The target is an archaeal histone family protein.

Target sequence: MPQQRKTHIIPRAPVARILLRAGAERVSKDAVSTFSEVLQELGEQIAQKASRIARHSGRKTVHEEDIKLAAK

Starting minibinder sequence: SKELMRLERIVPMVLIEKLPTIAKTLAKNWKEKKRAAGEDPKYAEEIAEEGREGGIEAMKENVEEIIEAMIEALKEDDAANSQ

Co-folded model of the target and the binder:
């Protein structure tokens, strides 16, 4: 059985339910999938960038400022 | 690295935790864009055209709350693994 994948996609059903509660009467499958993928991709990018910033600053541990810079 | 692996574990959990806030912002921004384009938001009943740009915008609007949640999650993780 394949192990661990980087495809931890945020579940679509909760995303659809939340968007409906936010005021949409309907949500297309494409919109839900894109939103979930964007969130996961951005989260992974933030993690990678924050780690890189900390390393370039000579640190092994990510600090608050690293995350703020990575999220921009 | 060990720090990257830790972040890869923690960041997705924080985003899932903040999903209601981010999604609410996405829906709000979508309605505002329709209204600014001269459309009635009632006619735009389906969020079908939001792409990556819309999702990125929604995250940026909530970035301070997301950052604070990430910092707290990292502090909590440090306390659990301290010593």
């Amino acid at each position: 059985m394949p192990q661990q994948r980087k495809t931890h996609i945020i579940p679509r059903a909760p995303v659809a339910r939340i968007l409906l509660r936010a005021g949409a009467e309907r949500v297309s499958k494409d919109a839900v999938s894109t939103f979930s993928e964007v969130l996961q991709e951005l989260g992974e990018q933030i993690a990678q960038k924050a780690s890189r910033i900390a390393r370039h600053s000579g640190r092994k541990t990510v600090h608050e400022e690293d995350i703020k810079l990575a999220a921009k | 690295s060990k720090e990257l692996m830790r972040l890869e574990r923690i960041v997705p959990m924080v985003l899932i935790e903040k999903l209601p806030t981010i999604a609410k912002t996405l829906a709000k921004n979508w309605k505002e864009k329709k209204r600014a384009a001269g459309e009635d938001p009632k006619y735009a009943e389906e969020i079908a055209e939001e792409g990556r740009e819309g999702g990125i915008e929604a995250m940026k609007e909530n970035v301070e709350e997301i950052i604070e949640a990430m910092i707290e999650a990292l502090k909590e993780d440090d306390a659990a693994n301290s010593q």

All structures and binding outcomes described here were computed rather than measured.

The first mutant, Ile67→Ala/Met70→Val, shortened two side chains in the binder's second helix. Ile67 had rested on target Ile67, Lys68 and Ala71, and Met70 on target Ile46 and Ile67. Predicted binding became neither stronger nor weaker, so the starting design remained the incumbent, the best so far. Val70 no longer reached target Ile46, while Ala67 exchanged target Ala71 for Glu64. New contacts with target Lys68 and Lys72 elsewhere on the helix may have compensated.

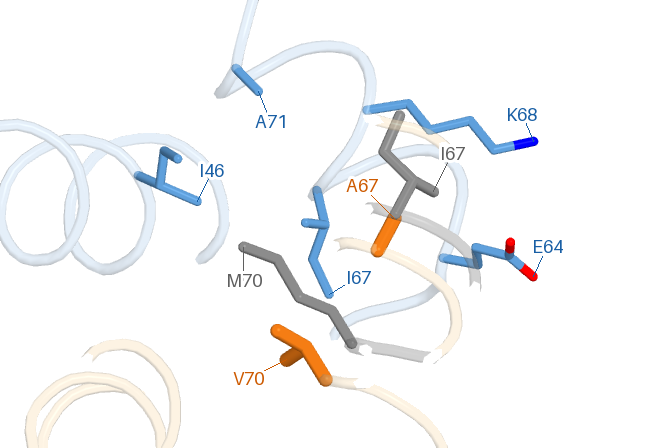
Ile67→Ala/Met70→Val beside target Ile46, Glu64, Ile67, Lys68 and Ala71, with old side chains gray, new ones orange and target residues blue. Only one of the repeated predictions is pictured each time, with dashes for its possible hydrogen bonds; the text counts only contacts that most of the models share.

Met59→Gly/Met70→Val paired the same valine with a substitution at Met59, which had lain against target Leu39 and Leu42 from the second helix. Owing to this pair, the modelled complex weakened. No reliable pose emerged. Since Val70 had been tolerated before, the likelier cause was glycine, which offers the leucines no side chain and tends to destabilize helices.

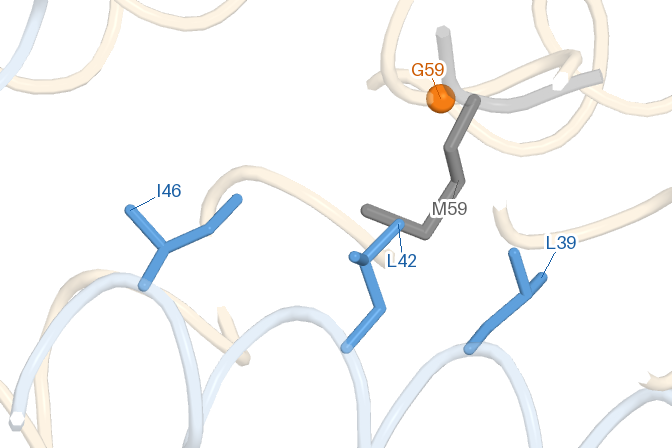
Met59→Gly with target Leu39, Leu42 and Ile46.

In Leu26→Phe/Met70→Ile, the first-helix leucine had touched target Phe35, and the methionine target Ile46 and Ile67. This mutant's predicted binding was stronger than the incumbent's, and both substitutions were carried forward. Phe26 spanned target Leu19 and Phe35, whereas Ile70 kept only target Ile67. The larger ring plausibly filled the hydrophobic patch better, although neither substitution was tested alone.

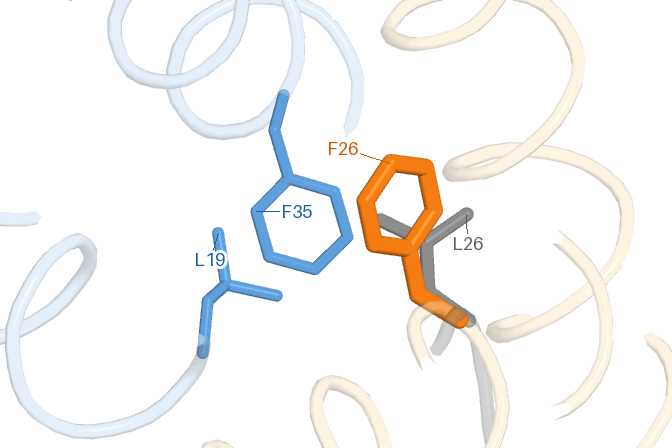
Leu26→Phe with target Leu19 and Phe35.

Leu4→Asn/Lys31→Tyr altered both ends of the first helix. Leu4 had covered target Ala47, Gln48 and Ser51, and Lys31 had hydrogen-bonded to the backbone of target Gly23. For this mutant, the computed strength of binding shrank sharply. The binder could not be placed with confidence, perhaps because asparagine replaced a hydrophobic anchor while tyrosine removed the amine that had made the bond.

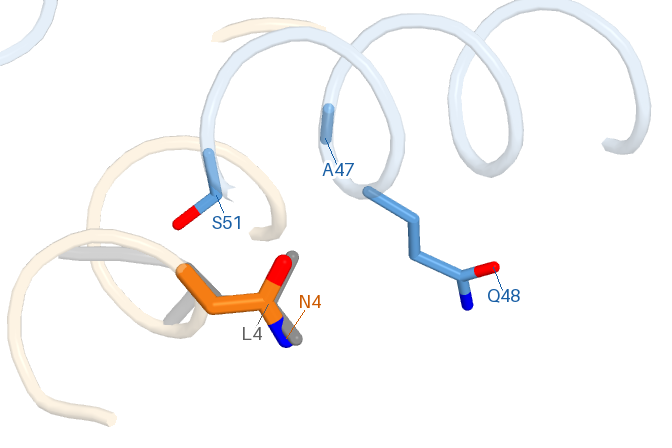
Leu4→Asn with target Ala47, Gln48 and Ser51.

Pro12→Arg/Ile56→Lys put a positive charge in each helix, where Pro12 had met target Ile9 and Ile56 had met target Val38 and Leu42. The predicted effect was that binding became much weaker. No dependable pose was found, but all three former partners were nonpolar, and burying a charge against such residues generally costs it its hydration.

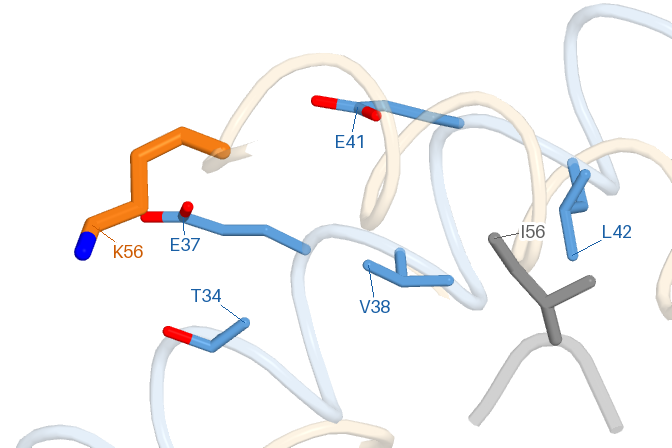
Ile56→Lys laid onto the incumbent's pose, near target Val38, Glu41 and Leu42.

Lys24→Asn/Ile71→Ser replaced a first-helix lysine touching target Ala22 and a second-helix isoleucine touching target Glu64. The modelled complex held together about as before, and the incumbent stayed. Asn24 only grazed target Ile18, while Ser71 still reached target Glu64. Neither original side chain seemed essential in this design.

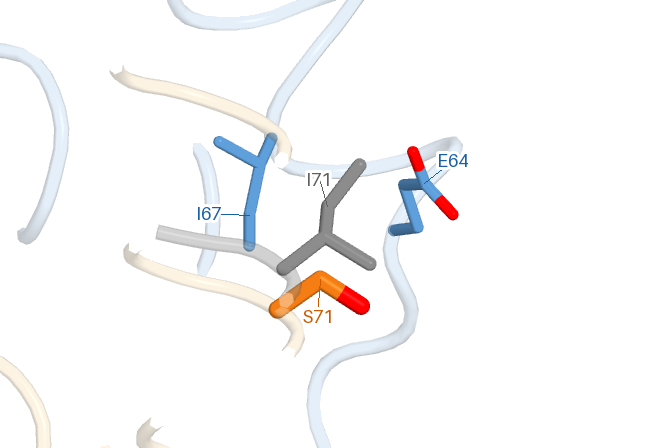
Ile71→Ser with target Glu64 and Ile67.

Ile47→Trp/Ile70→Phe introduced two aromatic rings. Ile47, in the loop between the binder's helices, had brushed target Ala31, and Ile70 had leaned on target Ile67. This mutant's binding was predicted to be weaker than the incumbent's. Yet Trp47 reached target Leu19 and Ala24, and Phe70 retained target Ile67, so the contacts did not explain the decline.

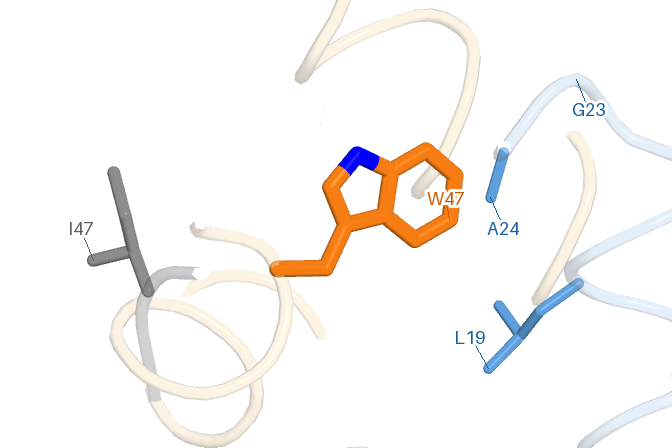
Ile47→Trp near target Leu19, Gly23 and Ala24, with the old binder laid onto the new pose.

Pro12→Glu/Leu15→Lys changed two first-helix residues. Pro12 had sat against target Ile9, and Leu15 had lightly touched target Ile10, Leu39 and Gly43. The expected strength of binding fell steeply. No trustworthy pose remained. Both charges tried at position 12 had now accompanied large losses, suggesting a preference for nonpolar residues here, though each came with a second charged substitution.

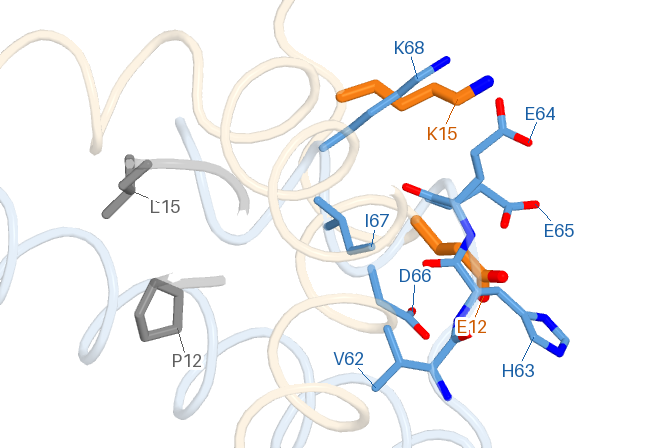
Pro12→Glu/Leu15→Lys laid onto the incumbent's pose, with target residues Val62 through Lys68.

Lys42→Leu/Glu46→Arg lay in the binder's loop, where Lys42 had skimmed target Glu25 and Glu46 had lacked a steady partner. The computed effect was that binding got neither stronger nor weaker, and the incumbent was retained. Neither new side chain engaged the target consistently, which probably explained the indifference even to a charge reversal.

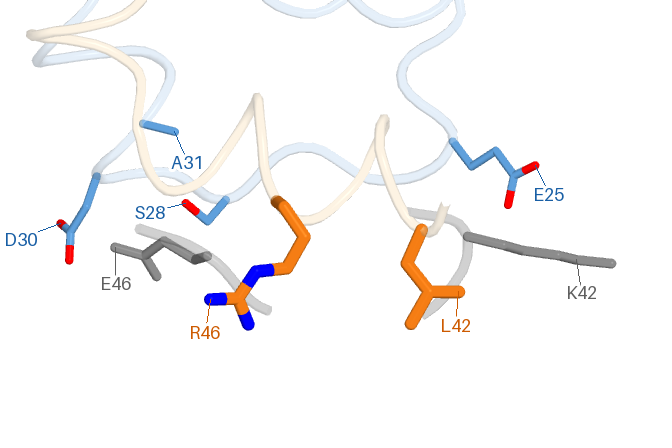
Lys42→Leu/Glu46→Arg with target Glu25, Ser28, Asp30 and Ala31.

Phe26→Met/Met59→Lys altered the ring lying on target Leu19 and Phe35 and the methionine lying on target Leu39 and Leu42. With these substitutions, the predicted complex weakened greatly. Its pose was uncertain. As with the earlier glycine, position 59 may have stopped providing hydrophobic cover for the two leucines, but losing the ring could also have contributed.

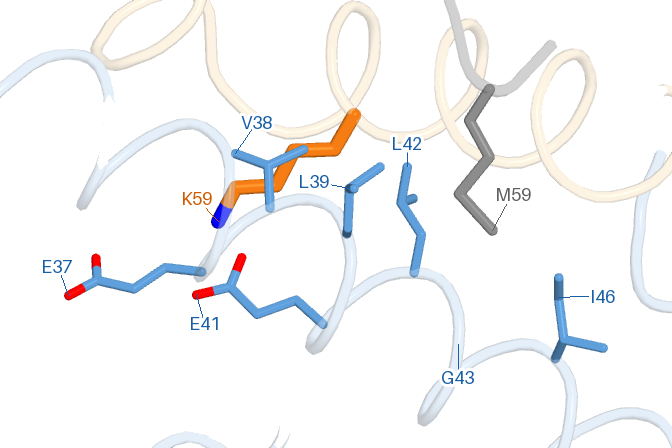
Met59→Lys laid onto the incumbent's pose, near target Leu39, Leu42 and Ile46.

Glu8→Leu/Glu46→Ile exchanged two acids for hydrophobic residues. Glu8, in the first helix, had made only glancing contact with target Ala47 and Gln48, and Glu46 had made no lasting contact. This mutant's predicted binding was far stronger than the incumbent's, and it became the new incumbent.

Leu8 settled against target Glu44 and Ala47. Ile46 nestled among target Ala24, Val27 and Ala31, and its backbone hydrogen-bonded to the backbones of target Arg26 and Ser28. The backbones of binder Ala48 and Arg52 also bonded to target Thr34, while salt bridges to target Arg26 and Glu41 disappeared. Isoleucine favors extended backbones and may have helped the loop pair with the target as arginine had not, although Leu8's share could not be separated.

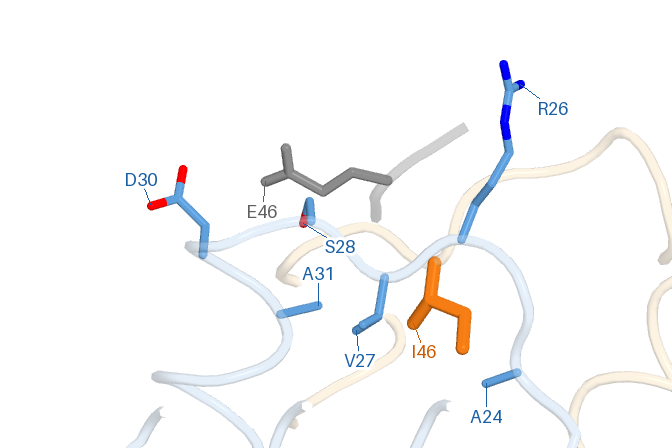
Glu46→Ile with target Ala24, Arg26, Val27, Ser28 and Ala31.

Glu3→Gln/Glu45→Ala removed two more acids. Glu3, early in the first helix, had contacted target Thr61 and Val62 and hydrogen-bonded to the latter's backbone, while loop residue Glu45 had lain along target Arg26 and Ser28. The expected effect was much weaker binding. Gln3 kept both neighbors but lost the bond, and Ala45 had no stable contact. A carboxylate may have been the better acceptor, or the loop may have needed the longer side chain's support.

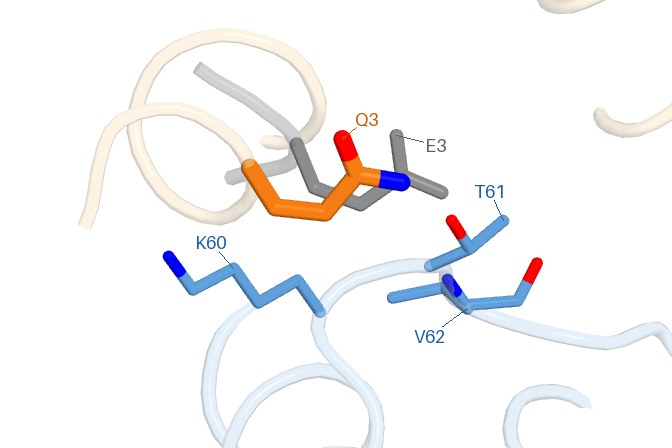
Glu3→Gln with target Lys60, Thr61 and Val62.

Glu3→Thr/Val11→Leu changed the same glutamate along with a first-helix valine facing target Gly43. Owing to the pair, the computed complex weakened. Thr3 bonded to the backbone of target Lys60 instead of Val62, and Leu11 added target Glu44. However, binder Leu7 lost target Val62 and binder Leu8 lost target Ala47, suggesting that the helix sat less snugly.

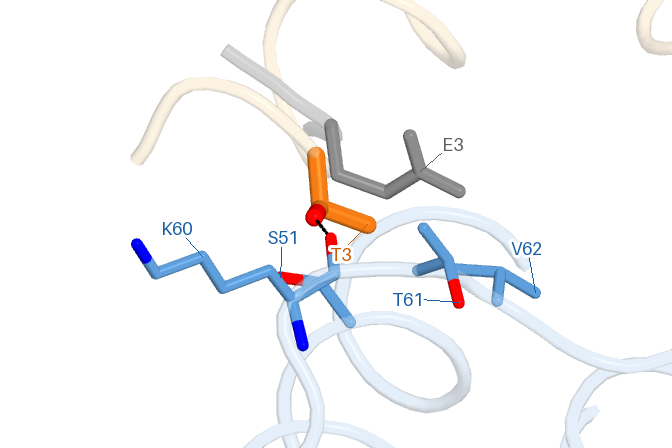
Glu3→Thr with target Ser51, Lys60, Thr61 and Val62.

Glu3→Asp/Phe26→Val shortened both the acid bonded to target Val62 and the side chain spanning target Leu19 and Phe35. Modelled binding for this mutant was far weaker than the incumbent's. No pose could be assigned reliably. Aspartate kept the charge but may have lacked the reach, and valine probably left the ring's space partly empty.

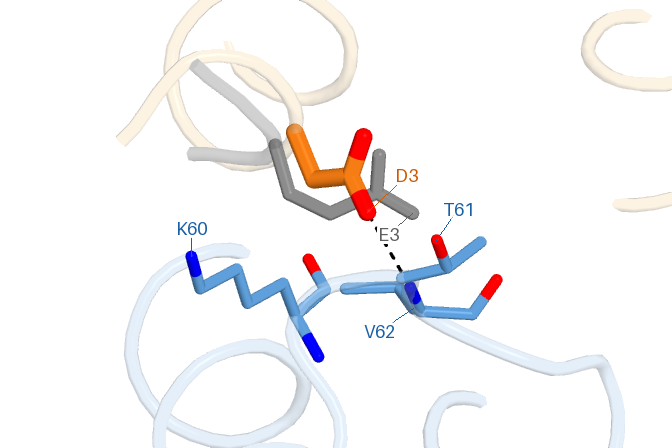
Glu3→Asp with target Lys60, Thr61 and Val62.

Leu4→Arg/Gly51→Asn replaced the leucine on target Ala47, Gln48 and Ser51 and a second-helix glycine just within reach of target Ala31, Thr34 and Phe35. The predicted strength of binding shrank markedly. Arg4 retained only target Ser51. Asn51 pressed on all three of the glycine's neighbors and bonded to the backbone of target Ala31, but binder Ile22 lost target Phe35 and binder Lys31 lost its bond to target Gly23. Crowding at position 51 may have compounded poorer packing at position 4.

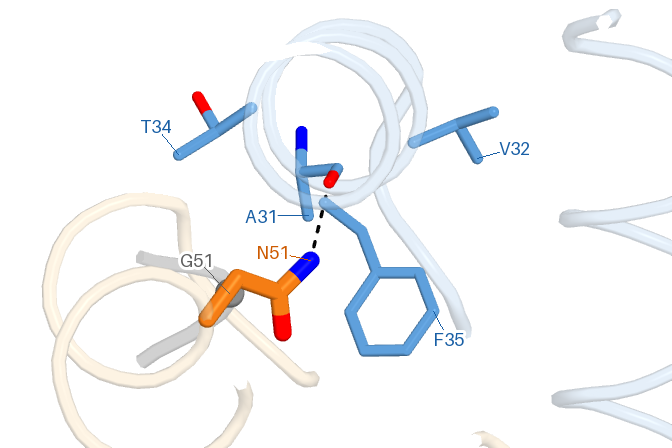
Gly51→Asn with target Ala31, Val32, Thr34 and Phe35.

Gly51→Tyr/Ile71→Lys placed a ring at that same glycine and a lysine where Ile71 had touched target Glu64. The predicted effect was that binding got far weaker. No convincing pose resulted. Since position 71 had earlier tolerated serine, and both replacements of Gly51 accompanied large losses, a lack of room for tyrosine seemed the likelier cause.

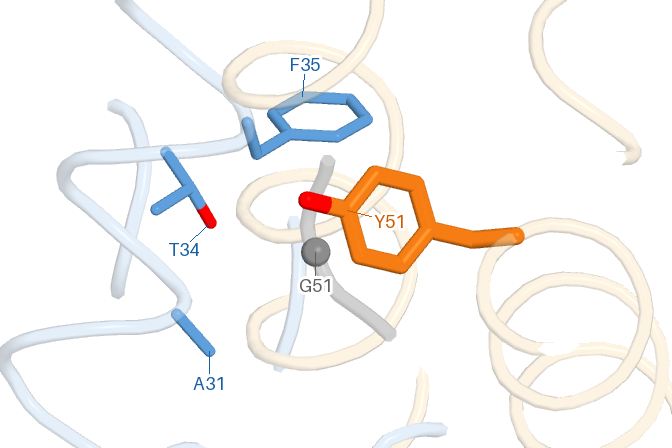
Gly51→Tyr laid onto the incumbent's pose, near target Ala31, Thr34 and Phe35.

Ala27→Val/Ile67→Ala enlarged a first-helix residue lying against target Ala22, Gly23 and Ala24, and trimmed the one on target Ile67, Lys68 and Ala71. Owing to these substitutions, the modelled complex strengthened, and both were carried forward. Val27 kept the same three partners. Ala67 made only faint contact, while binder Ile71 gained target Ile67 and Lys68. Valine may have fitted more closely while Ile71 took over the vacated surface, but the two effects were not isolated.

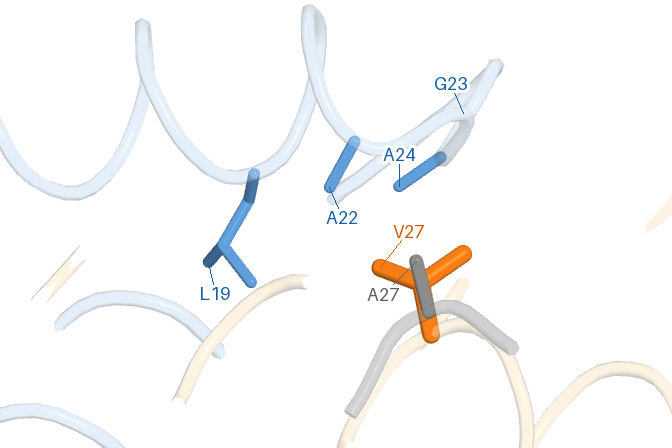
Ala27→Val with target Leu19, Ala22, Gly23 and Ala24.

Ala23→Arg/Ala48→Gln lengthened an alanine in each helix. Ala23 had touched target Ile18, and Ala48 had touched target Asp30 while its backbone bonded to target Thr34. This mutant's computed binding was much weaker than the incumbent's. Both new residues added contacts, with Arg23 reaching target Leu19 and bonding to the backbone of target Ala22. However, binder Leu19 lost target Phe35, and binder Val27 lost target Gly23 and Ala24, so the extra bulk probably disturbed neighboring packing.

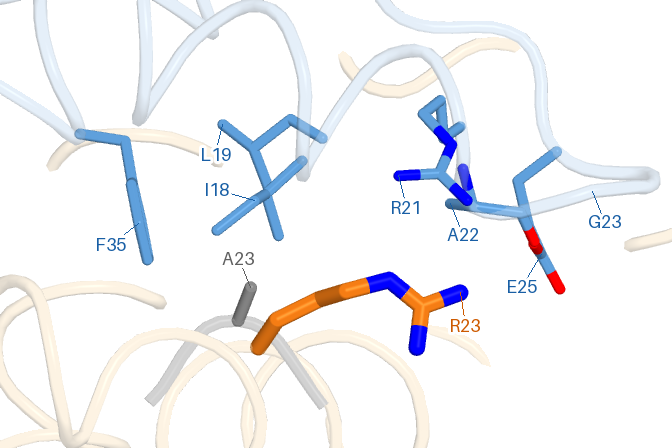
Ala23→Arg with target Ile18, Leu19, Ala22 and Phe35.

Leu7→Trp/Phe26→Glu changed a first-helix leucine on target Ala47 and Val62, together with the ring on target Leu19 and Phe35. The expected strength of binding dropped sharply. Trp7 added target Ile67 and a hydrogen bond to target Ser51, but binder Glu3 lost its hold on target Thr61 and Val62. Glu26 kept only target Phe35. Tryptophan may have displaced the start of the helix, while glutamate brought a charge to a hydrophobic patch.

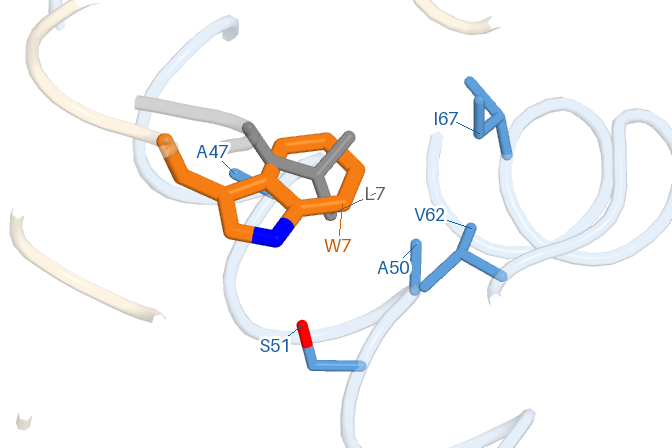
Leu7→Trp with target Ala47, Ser51, Val62 and Ile67.

The best design overall carried Glu8→Leu/Leu26→Phe/Ala27→Val/Glu46→Ile/Ile67→Ala/Met70→Ile. Its interface was modelled with confidence, and it was predicted to bind far more strongly than the starting design.

Final sequence: SKELMRLLRIVPMVLIEKLPTIAKTFVKNWKEKKRAAGEDPKYAEIIAEEGREGGIEAMKENVEEIAEAIIEALKEDDAANSQ

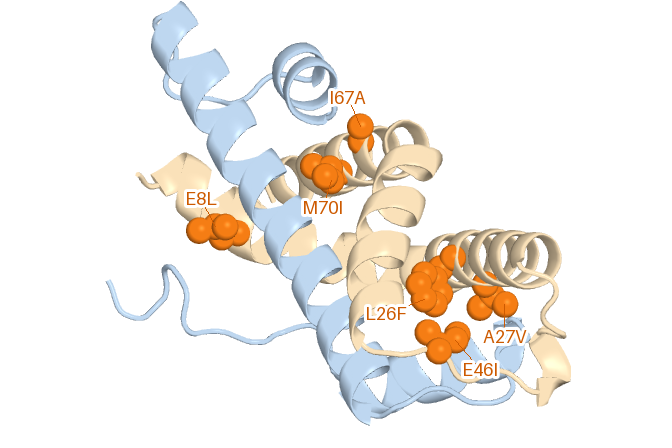
The whole final complex, with the target pale blue, the binder pale orange and the side chains that differ from the start as orange spheres.

Because substitutions came in pairs, the preferences of single positions remained inferences. Along the binder's first helix, the predictions favored Glu3 bonded to the backbone of target Val62, leucines at positions 4, 7 and 8 against the target helix around Ala47, and nonpolar residues at 12 and 15 beside target Ile9 and Ile10. Farther along, they favored Phe26 across target Leu19 and Phe35, and Val27 against target Ala22 through Ala24.

In the loop, they favored Glu45 followed by a branched hydrophobic residue, Ile46, whose backbone paired with target Arg26 and Ser28. In the second helix, they favored hydrophobic Ile56 and Met59 over target Val38, Leu39 and Leu42, while positions 67, 70 and 71 tolerated smaller side chains.

The predictions disfavored charges facing the target's hydrophobic patches and added bulk at binder Leu7, Ala23 and Gly51. Extra contacts at one residue tended not to help when they cost other residues their packing or their hydrogen bonds to the target's backbone.